# Reading mutations in a minibinder against UPF0178 protein COLSTE_02377

The target, UPF0178 protein COLSTE_02377 from Coriobacteriia (possibly one domain of it): MIQVESGFDHLPLHNVRIFPMPTLIIDADACPVTREALACARSARIPVLIAGNSTQNLARRIRRDDPRDAEHTRGRDATHPGFWAETLDVSCGADSADFAIIERLEPGDVVVTQDIGLASMVLGRGAAAIGVRGHVYNKATIDMQLFIRHEEKKVRRAGGRTQGPAAFTDDDRERFQRNLAQLLREALES

The starting 66-residue minibinder: PRDRIVALARRIINDDDFDEEDRENAERLLELYDRRRRGGRGDDDGDDFEELIERFLEAMLDEGRQ

Modelled complex:
């Protein structure tokens, strides 16, 4: 009979950072690509944290509390639990999701968000950030993006016009899936 | 300062590490600079604007060193 595994095999698997591994964190507020992000994480065998303000039905869509899914996605290697998803219901305050995400964030994680300010904080903590249309935020240009957003707000208050967001398209969705899949591969190689 | 924004935009266009959104933002930065130069009164952060341009350029140089 093979002896009991080492002590590492007895540690909790979800949200435990025993060995470096990425988590995909989804800022779910107004996120049109949650299903695509989950599919990418499932294919990459990466756990997911989903943070949102109005999430009463989110658990049913994602089955985060299904014991069969949690045990199934643990995988056979206790140090790499595989795909599973957890929701974090942040129903208090306008910035509660940002705080919850930053509190849970580790270097090497990947965050999906439309919020440039949150993306900037994510990059500052050694993690990656991607927008819902597939733009991978980067340190070289993110301050320029923030500046432009603030300046365009000033233009609108002065009565000028700025270009509004284009409609979300299937091309946006495909670009997001492609770029997120690549970003997750890169995160696993770190 | 306009020449520096044009240089920033050209660097973004020529480097495959930047996507189309970064290129569009560089062009929009130039438009905002031109509008600010025509705007005059009420635009009192000229030092902040030029300082931000320098920070953008420095950020790009730091990425190139990595």
């Amino acid at each position: 009979m093979i002896q009991v595994e080492s002590g590492f095999d007895h540690l909790p698997l979800h949200n435990v950072r025993i060995f470096p591994m990425p988590t995909l964190i989804i800022d779910a507020d107004a996120c049109p690509v949650t299903r695509e992000a989950l599919a990418c994480a499932r294919s990459a065998r990466i756990p997911v944290l989903i943070a949102g303000n109005s999430t009463q039905n989110l658990a049913r869509r994602i089955r985060r509390d299904d014991p069969r899914d949690a045990e199934h996605t643990r995988g056979r290697d206790a140090t790499h639990p595989g795909f599973w998803a957890e929701t974090l219901d942040v129903s208090c305050g306008a910035d509660s999701a940002d705080f919850a995400i930053i509190e849970r964030l580790e270097p090497g994680d990947v965050v999906v968000t439309q919020d440039i300010g949150l993306a900037s904080m994510v990059l500052g903590r050694g993690a990656a950030a991607i927008g819902v249309r597939g733009h991978v935020y980067n340190k070289a240009t993110i301050d320029m993006q923030l500046f432009i957003r603030h300046e365009e707000k000033k233009v609108r208050r002065a009565g000028g016009r700025t270009q509004g967001p284009a409609a979300f398209t299937d091309d946006d969705r495909e670009r997001f899936q492609r770029n997120l899949a690549q970003l997750l591969r890169e995160a696993l190689e770190s | 300062p306009r020449d520096r924004i044009v240089a920033l935009a050209r660097r973004i266009i020529n480097d495959d590490d930047f996507d189309e959104e970064d290129r569009e933002n560089a062009e929009r930065l130039l438009e905002l600079y031109d509008r600010r130069r025509r705007g005059g009164r009420g635009d009192d952060d000229g030092d902040d604007f030029e300082e931000l341009i320098e920070r953008f350029l420095e950020a790009m140089l730091d990425e190139g060193r990595q």

The site centers on a target helix that exposes nonpolar M144, F147 and I148 among polar D143, Q145, E151 and E152, with a loop carrying H135, N138, A140 and T141 alongside. The binder meets it with helices 2 and 3 and the loop before helix 2. All structures and binding effects here are predicted, and none has been measured.

Each trial mutates the template, meaning the best design so far, and is compared with it. Mutated positions always belong to the binder.

## Trial 1: R28F, R35Q, A59F

The mutations are R to F at position 28, R to Q at position 35 and A to F at position 59. In helix 2, R28 lies against target I148, forms a salt bridge with E152 and hydrogen-bonds to Q163, while R35 touches target V155. A59, in helix 3, meets target A140.

The set is computed to be strongly unfavorable, with no reliable binding pose. Losing the salt bridge or crowding A140 could be responsible, but the effects cannot be separated.

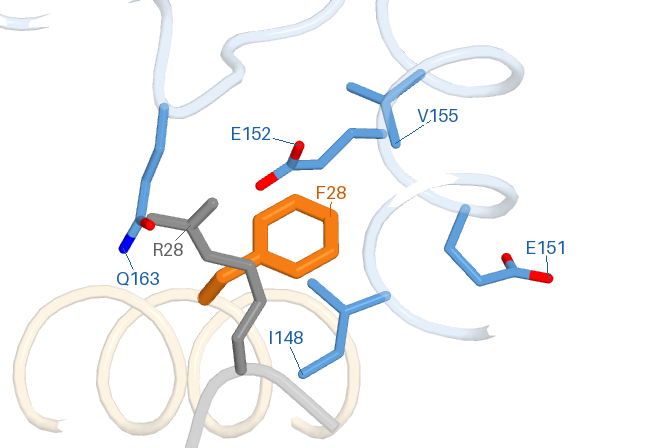
R28F near target I148, E152 and Q163, with the old side chain gray, the new one orange and target residues blue. In every panel, a dashed line is a polar contact in that particular model; the description keeps to bonds found in a majority of the models.

## Trial 2: F18N, R28L, R35E

Here F goes to N at position 18, R to L at position 28 and R to E at position 35. Loop residue F18 rests on target N138, A140 and T141, and the arginines make the contacts just described.

The computed effect is very unfavorable, and the binder cannot be placed with confidence. Trading positive charges for a neutral and a negative side chain may suit the acidic target helix poorly, though losing the F18 ring could also matter.

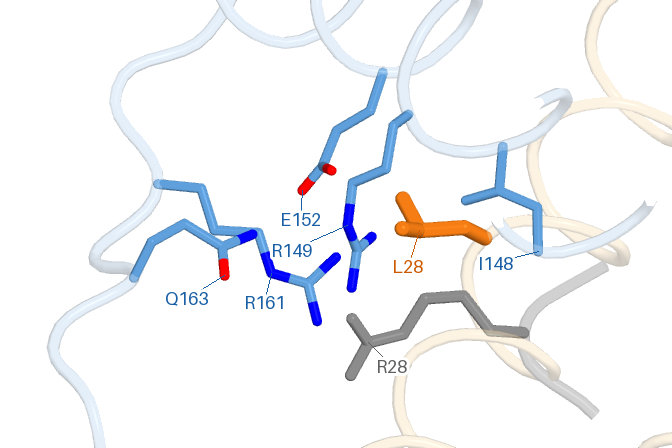
R28L beside target I148, E152 and Q163.

## Trial 3: F18L, N25L, L52F

This trial changes F to L at position 18, N to L at position 25 and L to F at position 52. F18 sits on the target loop, N25 in helix 2 touches target I148, and L52 in helix 3 contacts target F147.

Together they are computed to be highly unfavorable, leaving no dependable pose. All the new side chains are nonpolar, so greasiness alone seems insufficient here.

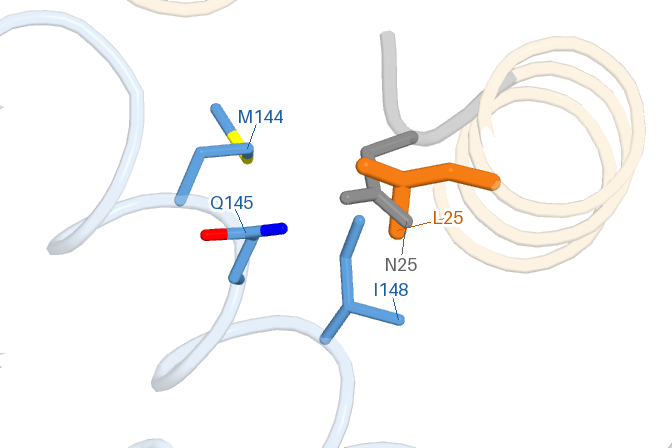
N25L with target M144, Q145 and I148.

## Trial 4: N25R, L32K, R35M

Helix 2 receives N to R at position 25, L to K at position 32 and R to M at position 35. N25 touches target I148, L32 lies across I148 and E151, and R35 reaches V155.

This combination is computed to be strongly unfavorable and yields no credible complex. Putting charges against nonpolar I148 is one possible cause.

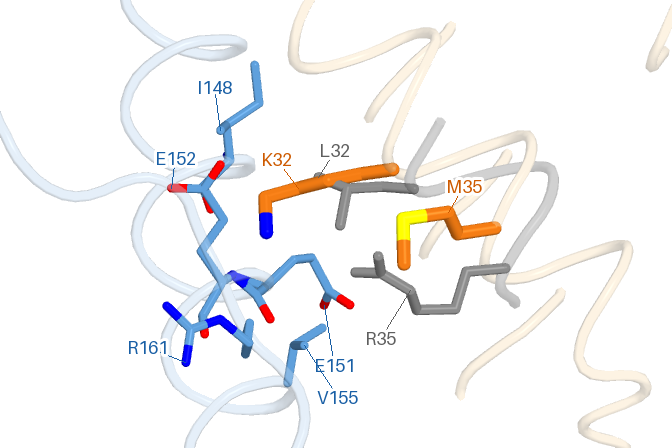
L32K and R35M laid onto the earlier design's pose, near target I148, E151 and V155.

## Trial 5: F18I, D22L, F56R

The mutations are F to I at position 18, D to L at position 22 and F to R at position 56. Near the F18 loop contacts, D22 hydrogen-bonds to target N138 and T141. F56, in helix 3, covers target D143, M144 and F147.

The result is computed to be very unfavorable, with the binder's placement uncertain. Leucine cannot make those hydrogen bonds and arginine is a poor substitute for a ring on a nonpolar patch, but neither is tested alone. The starting design remains the template.

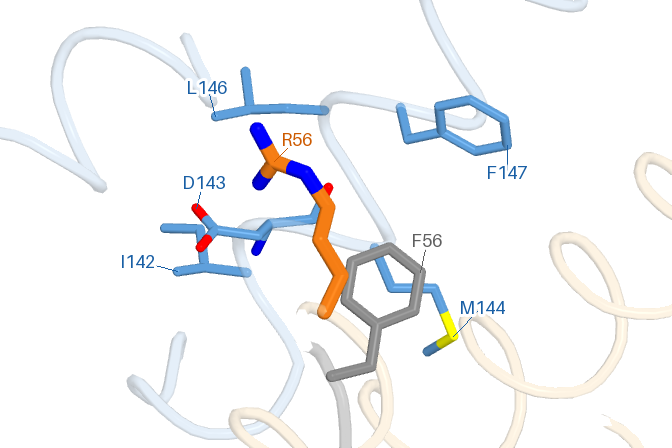
F56R laid onto the earlier design's pose, facing target D143, M144 and F147.

## Trial 6: R28K

The only mutation is R to K at position 28, where arginine contacts target I148, E152 and Q163.

It is computed to be favorable and becomes the template. K28 keeps the I148 contact and the E152 salt bridge, adds packing against E152 and drops the Q163 hydrogen bond. The pose shifts: binder N25 and M60 gain contact with target M144, while F18 leaves A140 and T141 and D19 stops packing against H135. The slimmer cation may let the binder settle over M144.

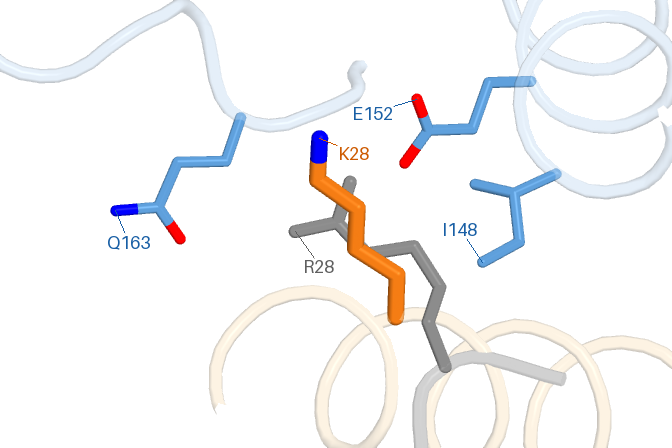
R28K among target I148, E152 and Q163.

## Trial 7: F56Y

Next is F to Y at position 56, the ring covering target D143, M144 and F147.

The swap is computed to be about neutral and is not kept. Y56 touches the same residues, suggesting that the ring does the work and the hydroxyl adds little.

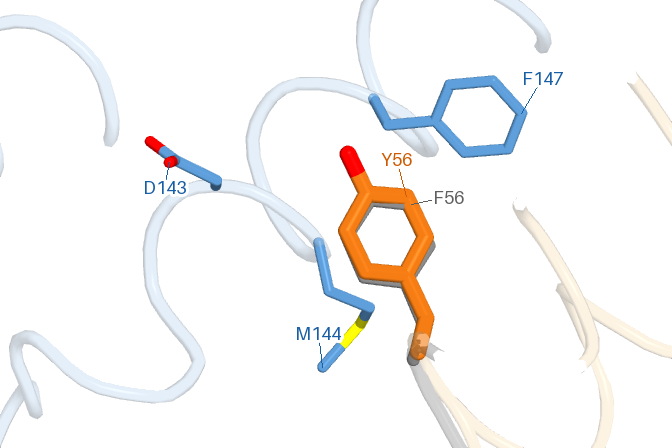
F56Y against target D143, M144 and F147.

## Trial 8: E31N

This is E to N at position 31, a helix 2 residue with no stable target contact.

The computed effect is essentially nil, so the template stands. N31 also stays clear of the target. Binder I53 picks up target F147, without evident benefit.

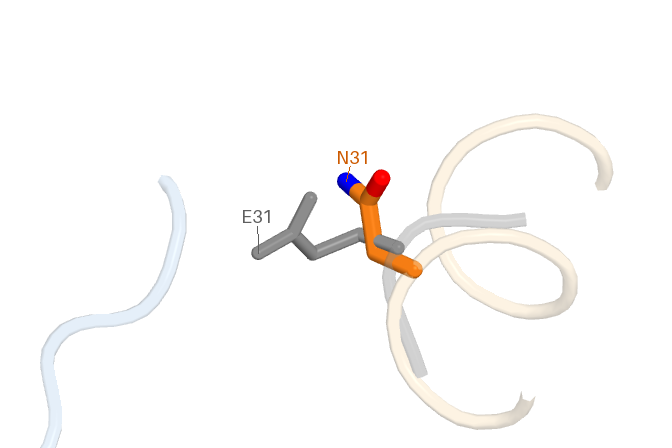
E31N, with no target residue close enough to draw.

## Trial 9: D3R, E21V, N25D

The mutations are D to R at position 3, E to V at position 21 and N to D at position 25. D3, in helix 1, has no lasting target contact. E21 touches target H135 and hydrogen-bonds to Q145, and N25 lies against M144 and I148.

The set is computed to be favorable, and all three are carried forward. R3 stays off the target and V21 keeps the H135 contact. D25 retains its packing and takes over the hydrogen bond to Q145. Binder E24 gains a salt bridge with target R133, while K28 loses its bridge to E152. A short polar residue that both packs and hydrogen-bonds plausibly suits position 25, but the credit belongs to the group.

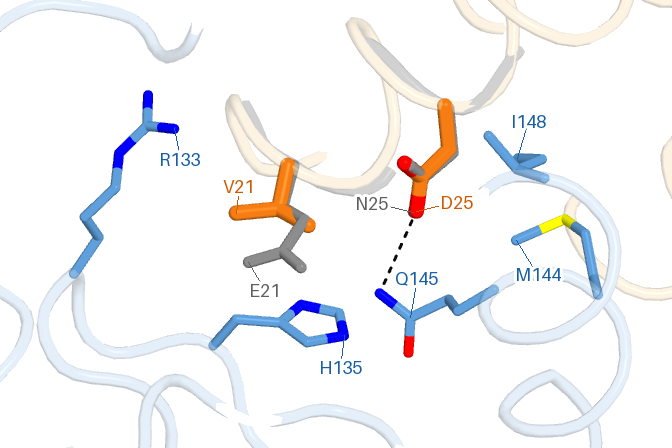
N25D and E21V near target R133, H135, M144, Q145 and I148.

## Trial 10: L52F

L to F at position 52, the leucine touching target F147, now appears by itself.

It is computed to be strongly unfavorable. F52 still touches F147, but helix 2 loses the E24 salt bridge to target R133, the K28 packing on E152 and a hydrogen bond the template makes from R35 to the backbone of target R161. The larger ring probably nudges the binder out of position, and may have contributed in trial 3.

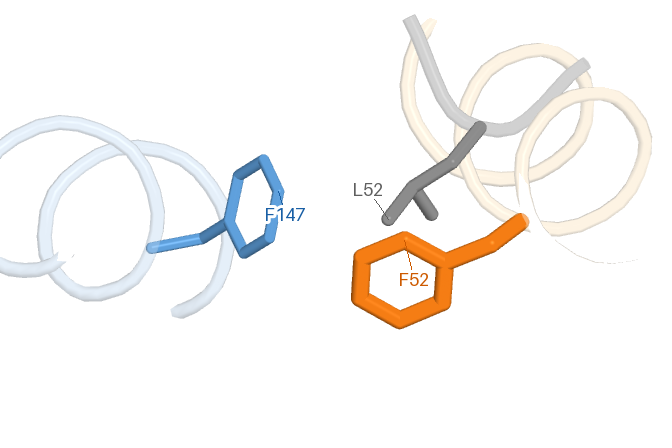
L52F next to target F147.

## Trial 11: R41K

The mutation is R to K at position 41, a loop residue with no persistent target contact.

No real change is computed, and R41 stays. K41 does not engage the target either, as fits a conservative swap outside the interface.

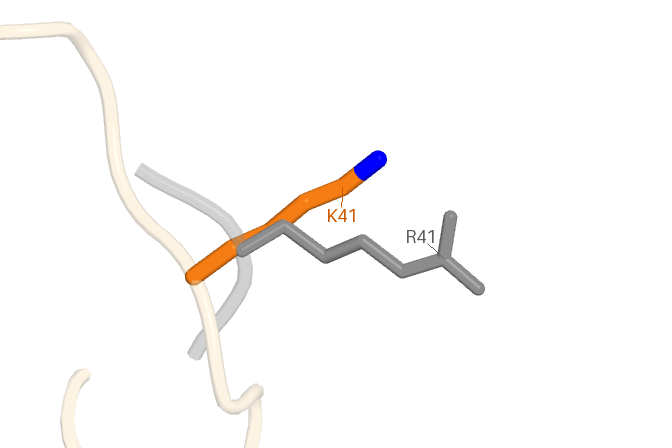
R41K, with no target residue near enough to show.

## Trial 12: L32P

Here L goes to P at position 32, where leucine spans target I148 and E151.

Proline is computed to be severely unfavorable, and no trustworthy pose emerges. It removes leucine's reach and, lacking a backbone NH, probably distorts helix 2.

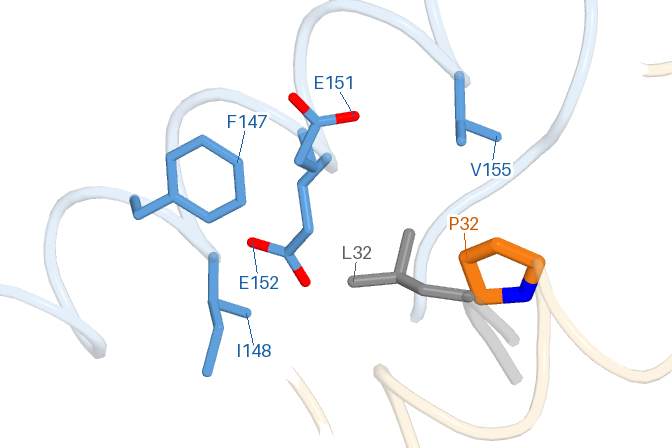
L32P near target F147, I148 and E151.

## Trial 13: R35Y

This trial makes R to Y at position 35. R35 touches target V155 and hydrogen-bonds to the R161 backbone.

The mutation is computed to be roughly neutral and is not adopted. Y35 keeps V155 but loses the hydrogen bond, while binder E31 gains one to target Q163. Arginine therefore looks replaceable here, at least by tyrosine.

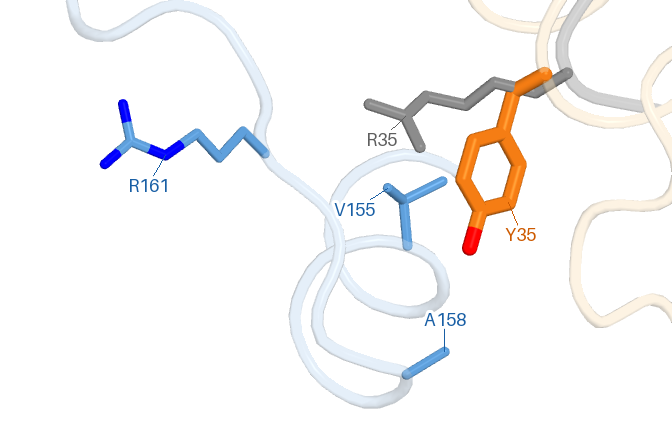
R35Y beside target V155, A158 and R161.

## Trial 14: E20P

The mutation is E to P at position 20, at the start of helix 2. E20 forms a salt bridge with target R133 but also sits near the like charge of D172.

This is computed to be favorable and enters the template. P20 rests against target R175, and binder D19 regains its packing on H135. Relief of the repulsion may outweigh the lost salt bridge. Proline also fits a helix's first turn, where its missing NH costs little, unlike at position 32.

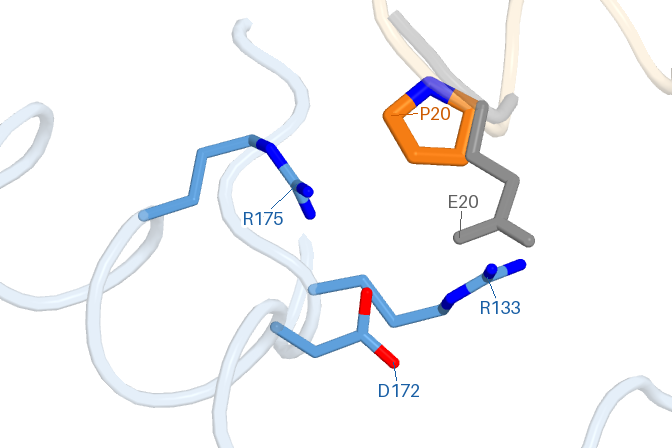
E20P with target R133, D172 and R175.

## Trial 15: D34L, D48R, L52R

The mutations are D to L at position 34, D to R at position 48 and L to R at position 52. Neither aspartate contacts the target consistently, while L52 touches target F147.

The trio is computed to be unfavorable and is dropped. L34 and R48 remain off the target, and R52 contacts M144 instead of F147. Binder V21 gains R133 and D22 hydrogen-bonds to H135 and Q145, but D19 loses its hydrogen bond to H135, D25 leaves M144 and L29 leaves F147. New polar contacts apparently fail to repay the lost nonpolar packing, although R52 cannot be singled out.

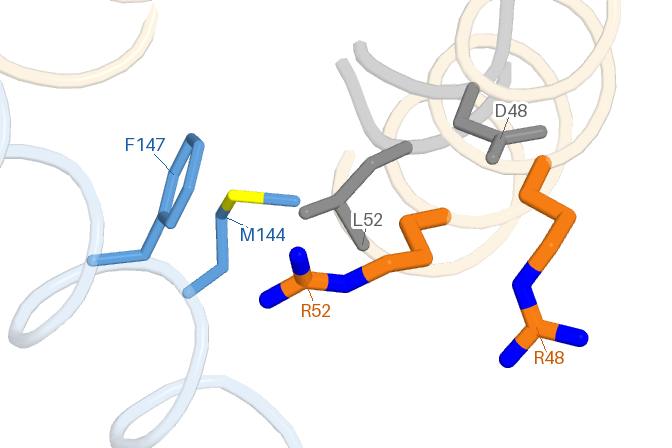
L52R and D48R, with target M144 and F147.

## Trial 16: L29F

This is L to F at position 29, the helix 2 leucine nestled among target M144, F147 and I148.

The computed outcome is strongly unfavorable, with no convincing pose. A rigid ring is probably too bulky for this enclosed spot.

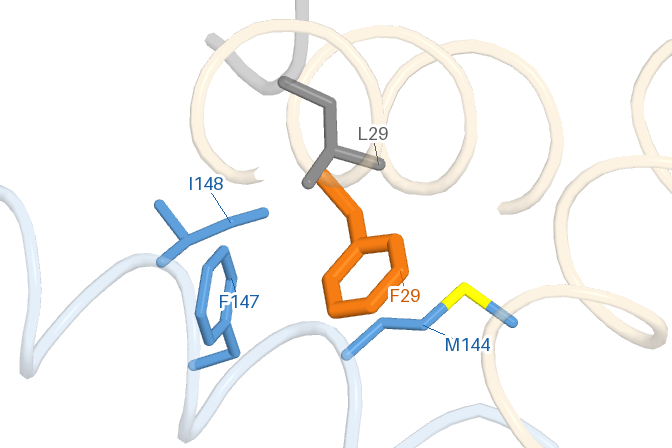
L29F facing target M144, F147 and I148.

## The final design

The best design is the template from trial 14: PRRRIVALARRIINDDDFDPVDREDAEKLLELYDRRRRGGRGDDDGDDFEELIERFLEAMLDEGRQ

It carries D3R, E20P, E21V, N25D and R28K. It is computed to be far more favorable than the start, with a confidently predicted interface.

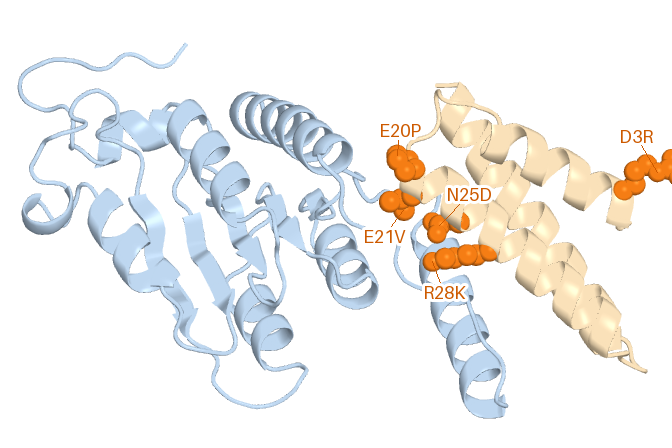
The final complex, target pale blue and binder pale orange, with side chains that differ from the start as orange spheres.

## What this target wants

The predictions favor a closely fitted nonpolar cover over target M144, F147 and I148, supplied by binder L29, L32, F49, L52, I53, F56 and M60. Leucine is preferred to phenylalanine at 29 and 52, while either phenylalanine or tyrosine serves at 56.

Around that core, they favor lysine over arginine at 28, against target I148 and E152, and proline over glutamate at 20, near D172 and R175. V21 on H135 and D25 bonded to Q145 are supported as part of a group, with E24 pairing with R133. Positions 31, 35 and 41 tolerate the single swaps tried.

The predictions argue against enlarging the leucines at 29 and 52 and against proline within helix 2 beyond its first turn. Less directly, they also disfavor replacing core nonpolar residues with charged ones.